# Fitting a minibinder to a bacterial N-acetylglutamate synthase

This site asks a binder to cover aromatic side chains while living alongside both acids and bases. Burying nonpolar surface is generally favorable, but a charged group that loses its water needs a suitable partner in return. The target is a bacterial N-acetylglutamate synthase of the GNAT family, and the binder is a helical protein of 86 residues.

Target sequence: MDFSIREASISDAQLIATLISESNKDVARKFSITHQNNPKHPSFYTPEWVTSDFERGEIYFILELDNTPAGCVALEIPRPETAYLNRLSTIPAVRCCGVGEALVKHHFQQSKDKGVNEVSIGIIAAFEELKQWYFKLGFAEISTREFEHLPFDVCYMSAKI

Starting binder: SKELEEAKRLAKETLEKMKEAGVPTGDAKKEFKELFGIVEKGQLAPEEALNIVKRHLKFAEYGQAEQVIVRLMQELEAIARKLAKQ

Computed backbone of the complex, before any changes:
């Protein structure tokens, strides 16, 4: 299997939305996330939201396996101190193939190249398996916050890079 | 400063758009007040606060009002960590 990672353009908006939404369907099911209780969860992502992400200055990277899109991640650097790793998505069929790790490592390198030495994420706090996965990648837990409008708590984590 | 007053105006607009979308505003209001307090203490430039507010207003304008407080909290915690190390 050959990994390739490319920087996406706005013309990829539908592809990116599909990668995000399909990759998050099982997470939504696991944590009882519905359109009613969290209509803006990544499992409902739209091409219009991807366009908005580009307009706010986010950069998307797409990973392809044998020329077939398999995952994506967004890079956001609103301030020089911290890059945000947003909407990391890996299609279920190729999980455990290292797609997610490759995207995170690419995000780290892109952040370093832009002069940033910290990366931050937010995850579903109860998703212990994902939290442990990010620990192995060098992230440390910062805090956990409760929000009235979400059916879950959010755990914030960061990595020095 | 002009930038701080504009930031306060846009924060109010952001809260109004959140309310229109049915999103609770109490936590966001508190965090905007904290942001402005940091600026008034001279610990963050007024133009940086303005840029922060502008980015969060865009979430509300693009139909993602639910993301405002989640992203604002994440950013304020990063600012607080930087200030604690000075």

All structures and outcomes here are computed, and none has been confirmed by experiment. Each round edits the template, meaning the best design so far, and is compared with it.

## Helices 3 and 4

Q: What does H56I+E77I do in round 1?

A: It is predicted to be strongly deleterious, so the starting design remains the template. Binder E77 forms a hydrogen bond with target S143 and a salt bridge with target R145, while binder H56 has no consistent target contact. The variant cannot be placed reliably on the target, and this round alone cannot separate the two edits.

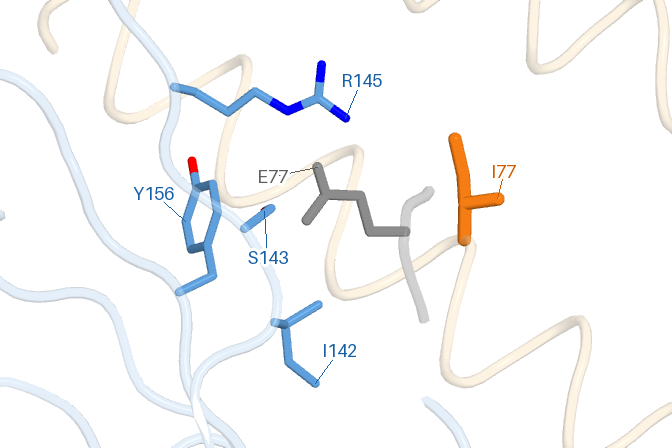
E77I overlaid on the template's pose, with the old side chain in gray, the new one in orange and target I142, S143, R145 and Y156 in blue. Each close-up shows one of several predicted models, with close polar atoms joined by dashes; the text follows the consensus of the predictions, so the two can differ.

Q: How does Y62Q+V70L fare in round 2?

A: The pair is predicted to be beneficial and becomes the template. On helix 3, binder Q62 keeps the tyrosine's contacts with target S52 and E55, and adds packing and a hydrogen bond with target R56. On helix 4, binder L70 still touches target F147 but trades packing against target Y156 for L150. Either the added polar link or the longer nonpolar reach could be responsible.

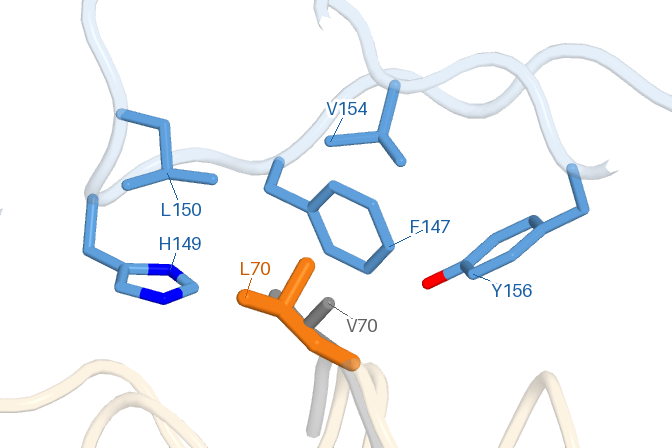
V70L beside target F147, H149, L150, V154 and Y156.

Q: What follows from F59L+R81Y in round 3?

A: This combination is predicted to be deleterious and is dropped. In the template, binder F59 rests against target R56, and binder R81 pairs with target E118. Losing the flat ring or the positive charge might matter, but the variant's position is too uncertain to show new contacts.

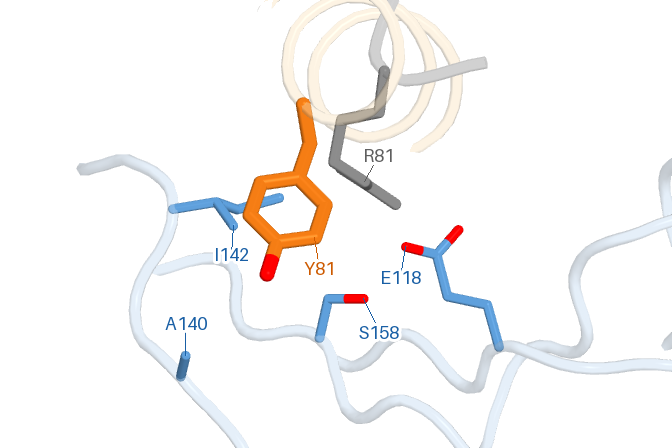
R81Y with target E118, A140, I142 and S158.

Q: What about E77I alone in round 4?

A: It is predicted to be strongly beneficial and is carried forward. Binder I77 gives up the glutamate's polar bonds and lies against target R145 and Y156. A branched hydrocarbon plausibly suits the tyrosine ring and the nonpolar stretch of the arginine, although contacts also shift elsewhere. This points to H56I as the likely problem in round 1, with the caution that the templates differ.

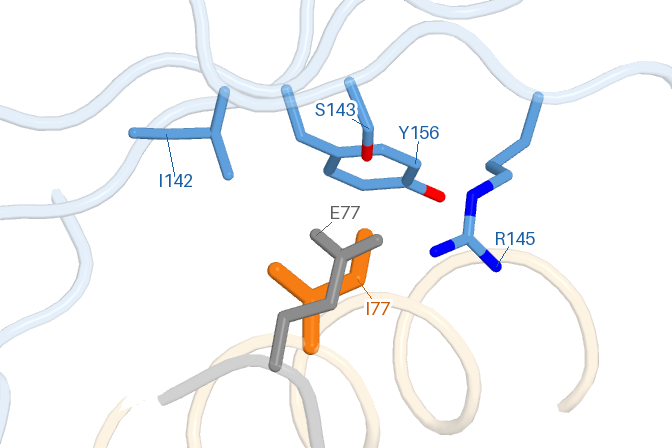
E77I near target I142, S143, R145 and Y156.

## Charged side chains on helix 4

Q: What is the effect of R81F in round 5?

A: The edit is predicted to be strongly deleterious, and the template stands. Binder R81 forms a salt bridge with target E118 and leans on target I142. Phenylalanine cannot pair with an acid, and no dependable binding arrangement emerges. Together with round 3, this suggests that an aromatic ring is a poor substitute for the charge.

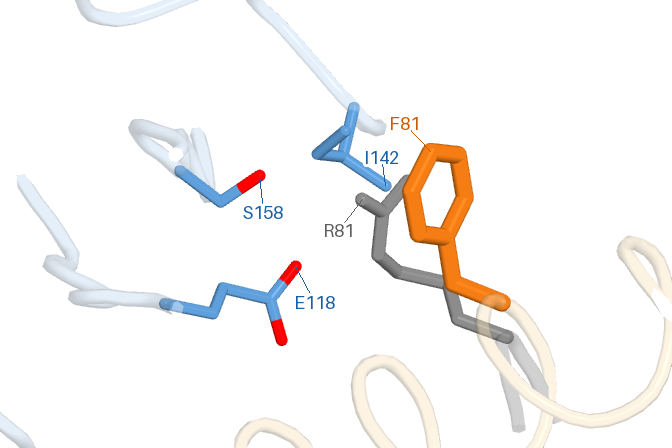
R81F beside target E118, I142 and S158.

Q: How does R71E compare in round 6?

A: It is predicted to be strongly deleterious and is set aside. Binder R71 pairs with target E76 and touches target Y84. The variant has no trustworthy pose, but reversing the charge would put two acids close together, so repulsion is a reasonable explanation.

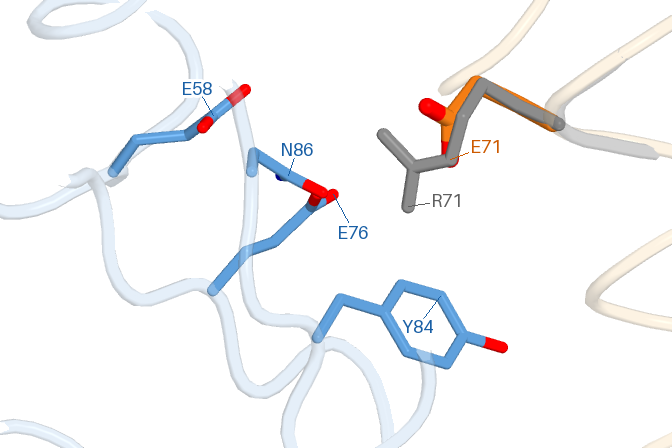
R71E overlaid on the template's pose, with target E58, E76, Y84 and N86.

## The target's loops and neighboring strands

Q: What happens with I69P in round 7?

A: Proline is predicted to be beneficial here and joins the template. Binder I69 touches target F147, whereas P69 touches both F147 and H149. Nearby, binder E66 regains a backbone hydrogen bond with target H149, and binder P24 meets target E148 again. Proline often disrupts the middle of a helix but is tolerated near its start, as here in helix 4, where it may help position the backbone against the target loop.

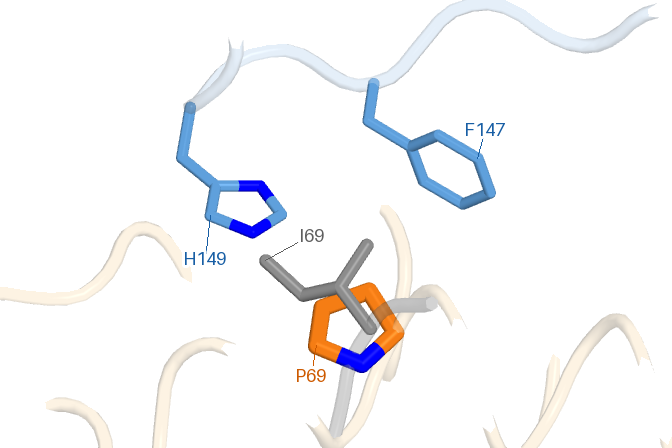
I69P next to target F147 and H149.

Q: Where does P24T+G63I lead in round 8?

A: The pair is predicted to be strongly deleterious and is not kept. Both positions lie in binder loops: P24 sits against target E148 and H149, and G63 has a backbone hydrogen bond with target K40. Proline and glycine favor distinctive backbone shapes, so either replacement could distort a loop. The modelled complex is too uncertain to say which.

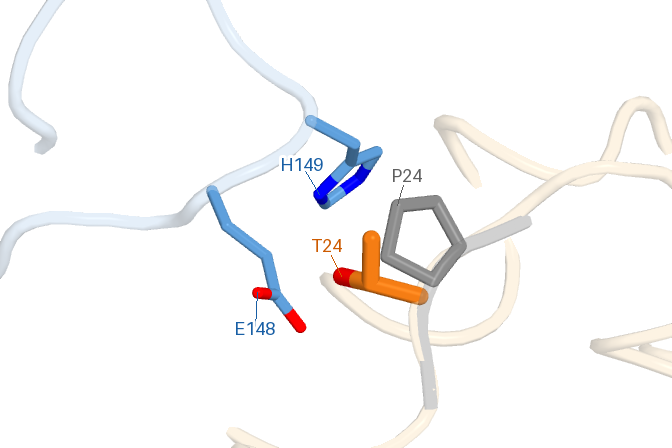
P24T overlaid on the template's pose, beside target E148 and H149.

Q: What does R55A+E75Y do in round 9?

A: It is predicted to be strongly deleterious, leaving the template unchanged. Binder A55 loses the arginine's salt bridge with target E76 and its contact with target P78. Binder Y75 keeps the glutamate's contact with target Y84 and also reaches target P78 and R79, while binder I52 loses touch with target R79. The ring may crowd this loop, though its effect cannot be separated from that of R55A.

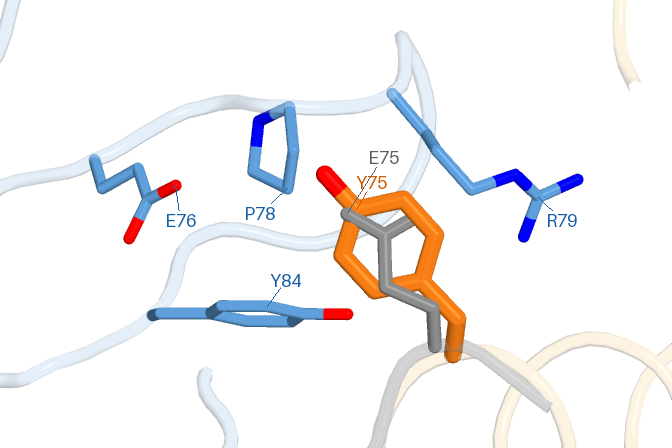
E75Y among target E76, P78, R79 and Y84.

Q: How does D27P+A78S fare in round 10?

A: These edits are predicted to be strongly deleterious and are discarded. Binder D27, in helix 2, lies against target F147 and E148 and hydrogen-bonds to the latter's backbone. Binder A78 only grazes target T82 and Y84. Proline would remove that bond and might disturb the helix, but without a reliable pose, neither edit can be singled out.

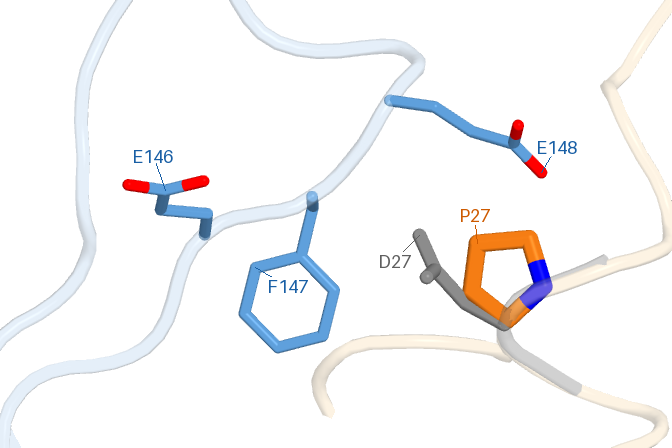
D27P overlaid on the template's pose, with target E146, F147 and E148.

## The rim of the interface

Q: What comes of R55L+K82L in round 11?

A: The combination is predicted to be neutral, so the template stays. Binder L55 leaves target E76 and P78 to rest on target R56. Binder L82 still touches target E81, without the lysine's salt bridge or its nearness to the like charge of target R79. These salt bridges appear dispensable or compensated, which casts more suspicion on E75Y in round 9.

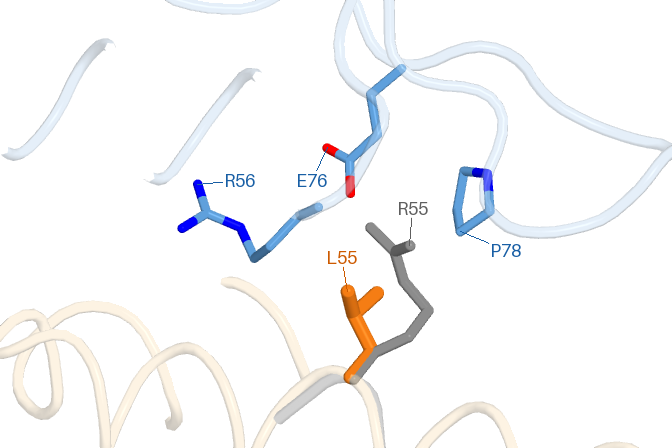
R55L with target R56, E76 and P78.

Q: What about E31K in round 12?

A: It is predicted to be deleterious and is left behind. Binder E31, in helix 2, only brushes target F147, and K31 makes no lasting target contact. Elsewhere, binder R71 loses its packing against target Y84, and binder K85 its salt bridge with target E118. The local contacts do not explain the result.

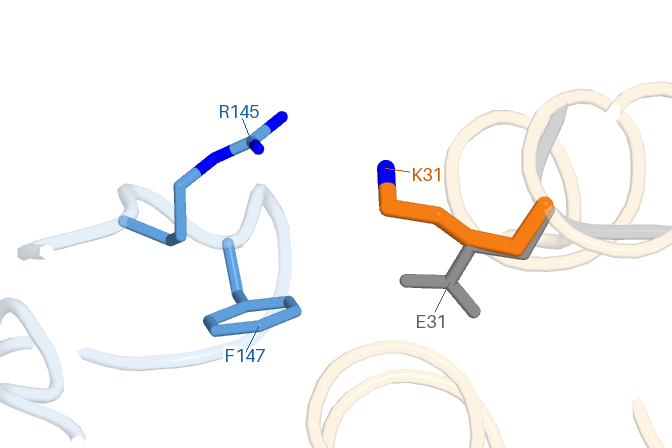
E31K near target R145 and F147.

Q: How does E48D+I79A compare in round 13?

A: This pair is predicted to be neutral and is not adopted. Binder E48 and I79 both make only glancing contact with target R79. After the edits, binder D48 settles against that arginine and A79 remains marginal. Keeping the acid and trimming a little-used side chain probably changes little.

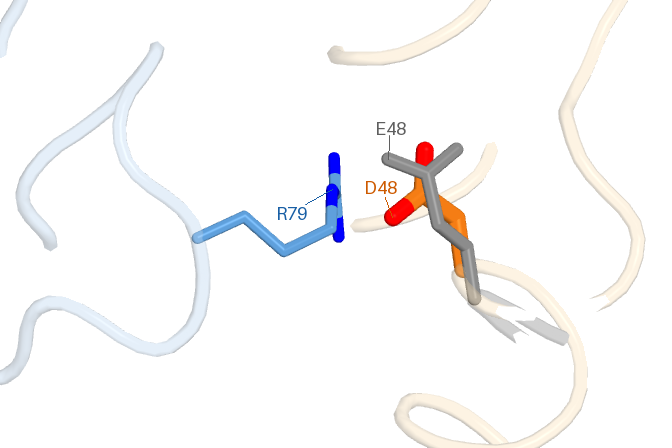
E48D beside target R79.

## Helix 4 and the aromatic surface

Q: What does L70V do in round 14?

A: The return to valine is predicted to be neutral, and the template keeps leucine. Both binder residues touch target F147 and V154 and make a backbone hydrogen bond to target Y156. Leucine also packs against target L150, and valine against Y156. Their near equivalence suggests that Y62Q supplies the gain in round 2, although the template has since changed.

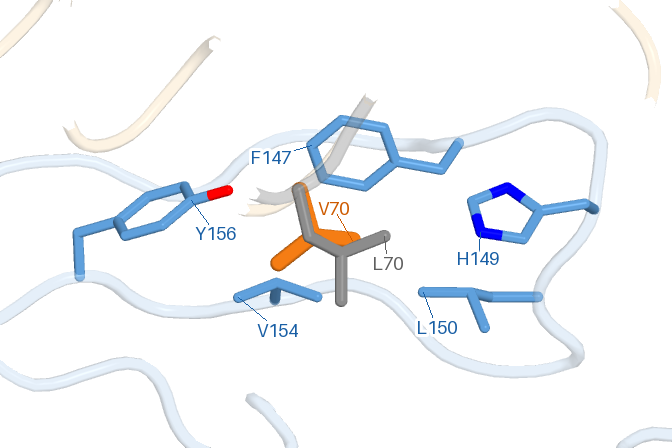
L70V with target F147, H149, L150, V154 and Y156.

Q: What is the effect of R71G+K82Q in round 15?

A: It is predicted to be neutral, and the template is retained. Binder G71 loses the arginine's contacts with target E76 and Y84. Binder Q82 stays against target E81, shedding both that salt bridge and the like-charge encounter with target R79. Unless the edits offset each other, arginine is optional at position 71, and round 6 more likely reflects the added acid.

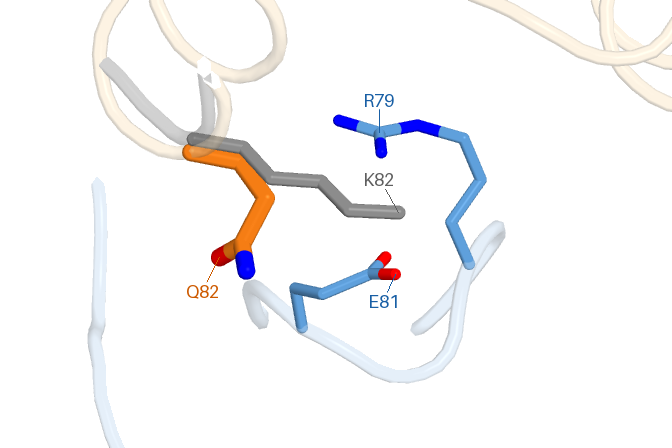
K82Q beside target R79 and E81.

Q: What happens with P69M+Q74W in round 16?

A: The pair is predicted to be strongly deleterious and is dropped. Binder M69 keeps target F147 but exchanges target H149 for L150, and binder E66 loses its backbone bond to H149. Binder W74 keeps packing against target Y84 and Y156 and adds packing against target S120 and I121, but lacks the glutamine's hydrogen bond to S120. Extra bulk seems not to repay the lost bonds, though either edit could dominate.

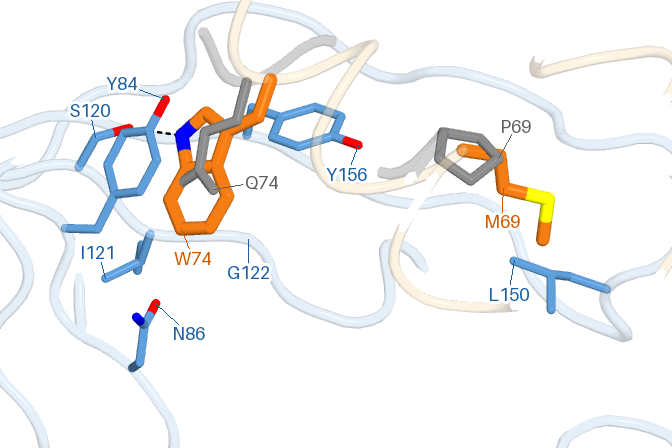
Q74W and P69M with target Y84, S120, I121, L150 and Y156 among the residues drawn.

Q: How does L70V+E75D fare in round 17?

A: It is predicted to be beneficial and becomes the template. Binder V70 again trades packing against target L150 for Y156. Where binder E75 simply rests on target Y84, D75 hydrogen-bonds to it and forms a salt bridge with target R79. Since L70V alone is neutral on the same template, the gain probably comes from E75D, whose shorter side chain seems to place the acid better.

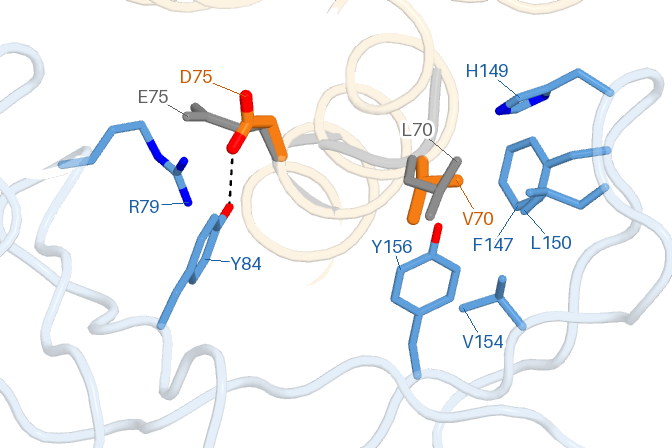
L70V and E75D with target R79, Y84, F147, H149, L150, V154 and Y156.

## The whole interface

The best design overall comes from round 17 and differs from the start by Y62Q+I69P+E75D+E77I. It ranks far above the start in the predictions, and its interface is modelled with confidence.

Final binder: SKELEEAKRLAKETLEKMKEAGVPTGDAKKEFKELFGIVEKGQLAPEEALNIVKRHLKFAEQGQAEQVPVRLMQDLIAIARKLAKQ

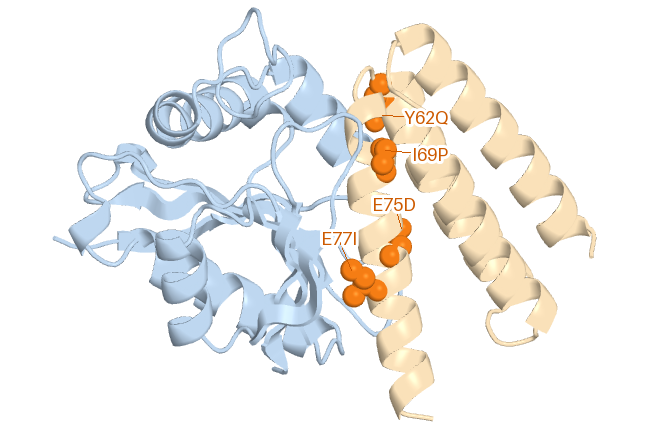
The final complex, with the target in pale blue, the binder in pale orange and side chains that differ from the start as orange spheres.

The predictions favor a helix 4 that lays nonpolar side chains across target F147 and Y156: proline at binder position 69, valine or leucine at 70 and isoleucine at 77, alongside the unvaried M73. Around that patch, they favor well-placed polar groups. Binder D75 meets target R79 and Y84, binder R81 meets target E118, and binder Q62 meets target E55 and R56. Binder Q74, bonded to target S120, also appears worth keeping, though it is edited only in a pair.

Binder positions 48, 55, 71, 79 and 82 each tolerate at least one replacement in combination. The predictions argue against an acid at binder position 71, an aromatic ring at 81 and lysine at 31. Less certainly, because the edits come in pairs, they also disfavor isoleucine at 56, large rings at 74 or 75, and disturbing binder P24, D27 or G63, which contact the target's loops.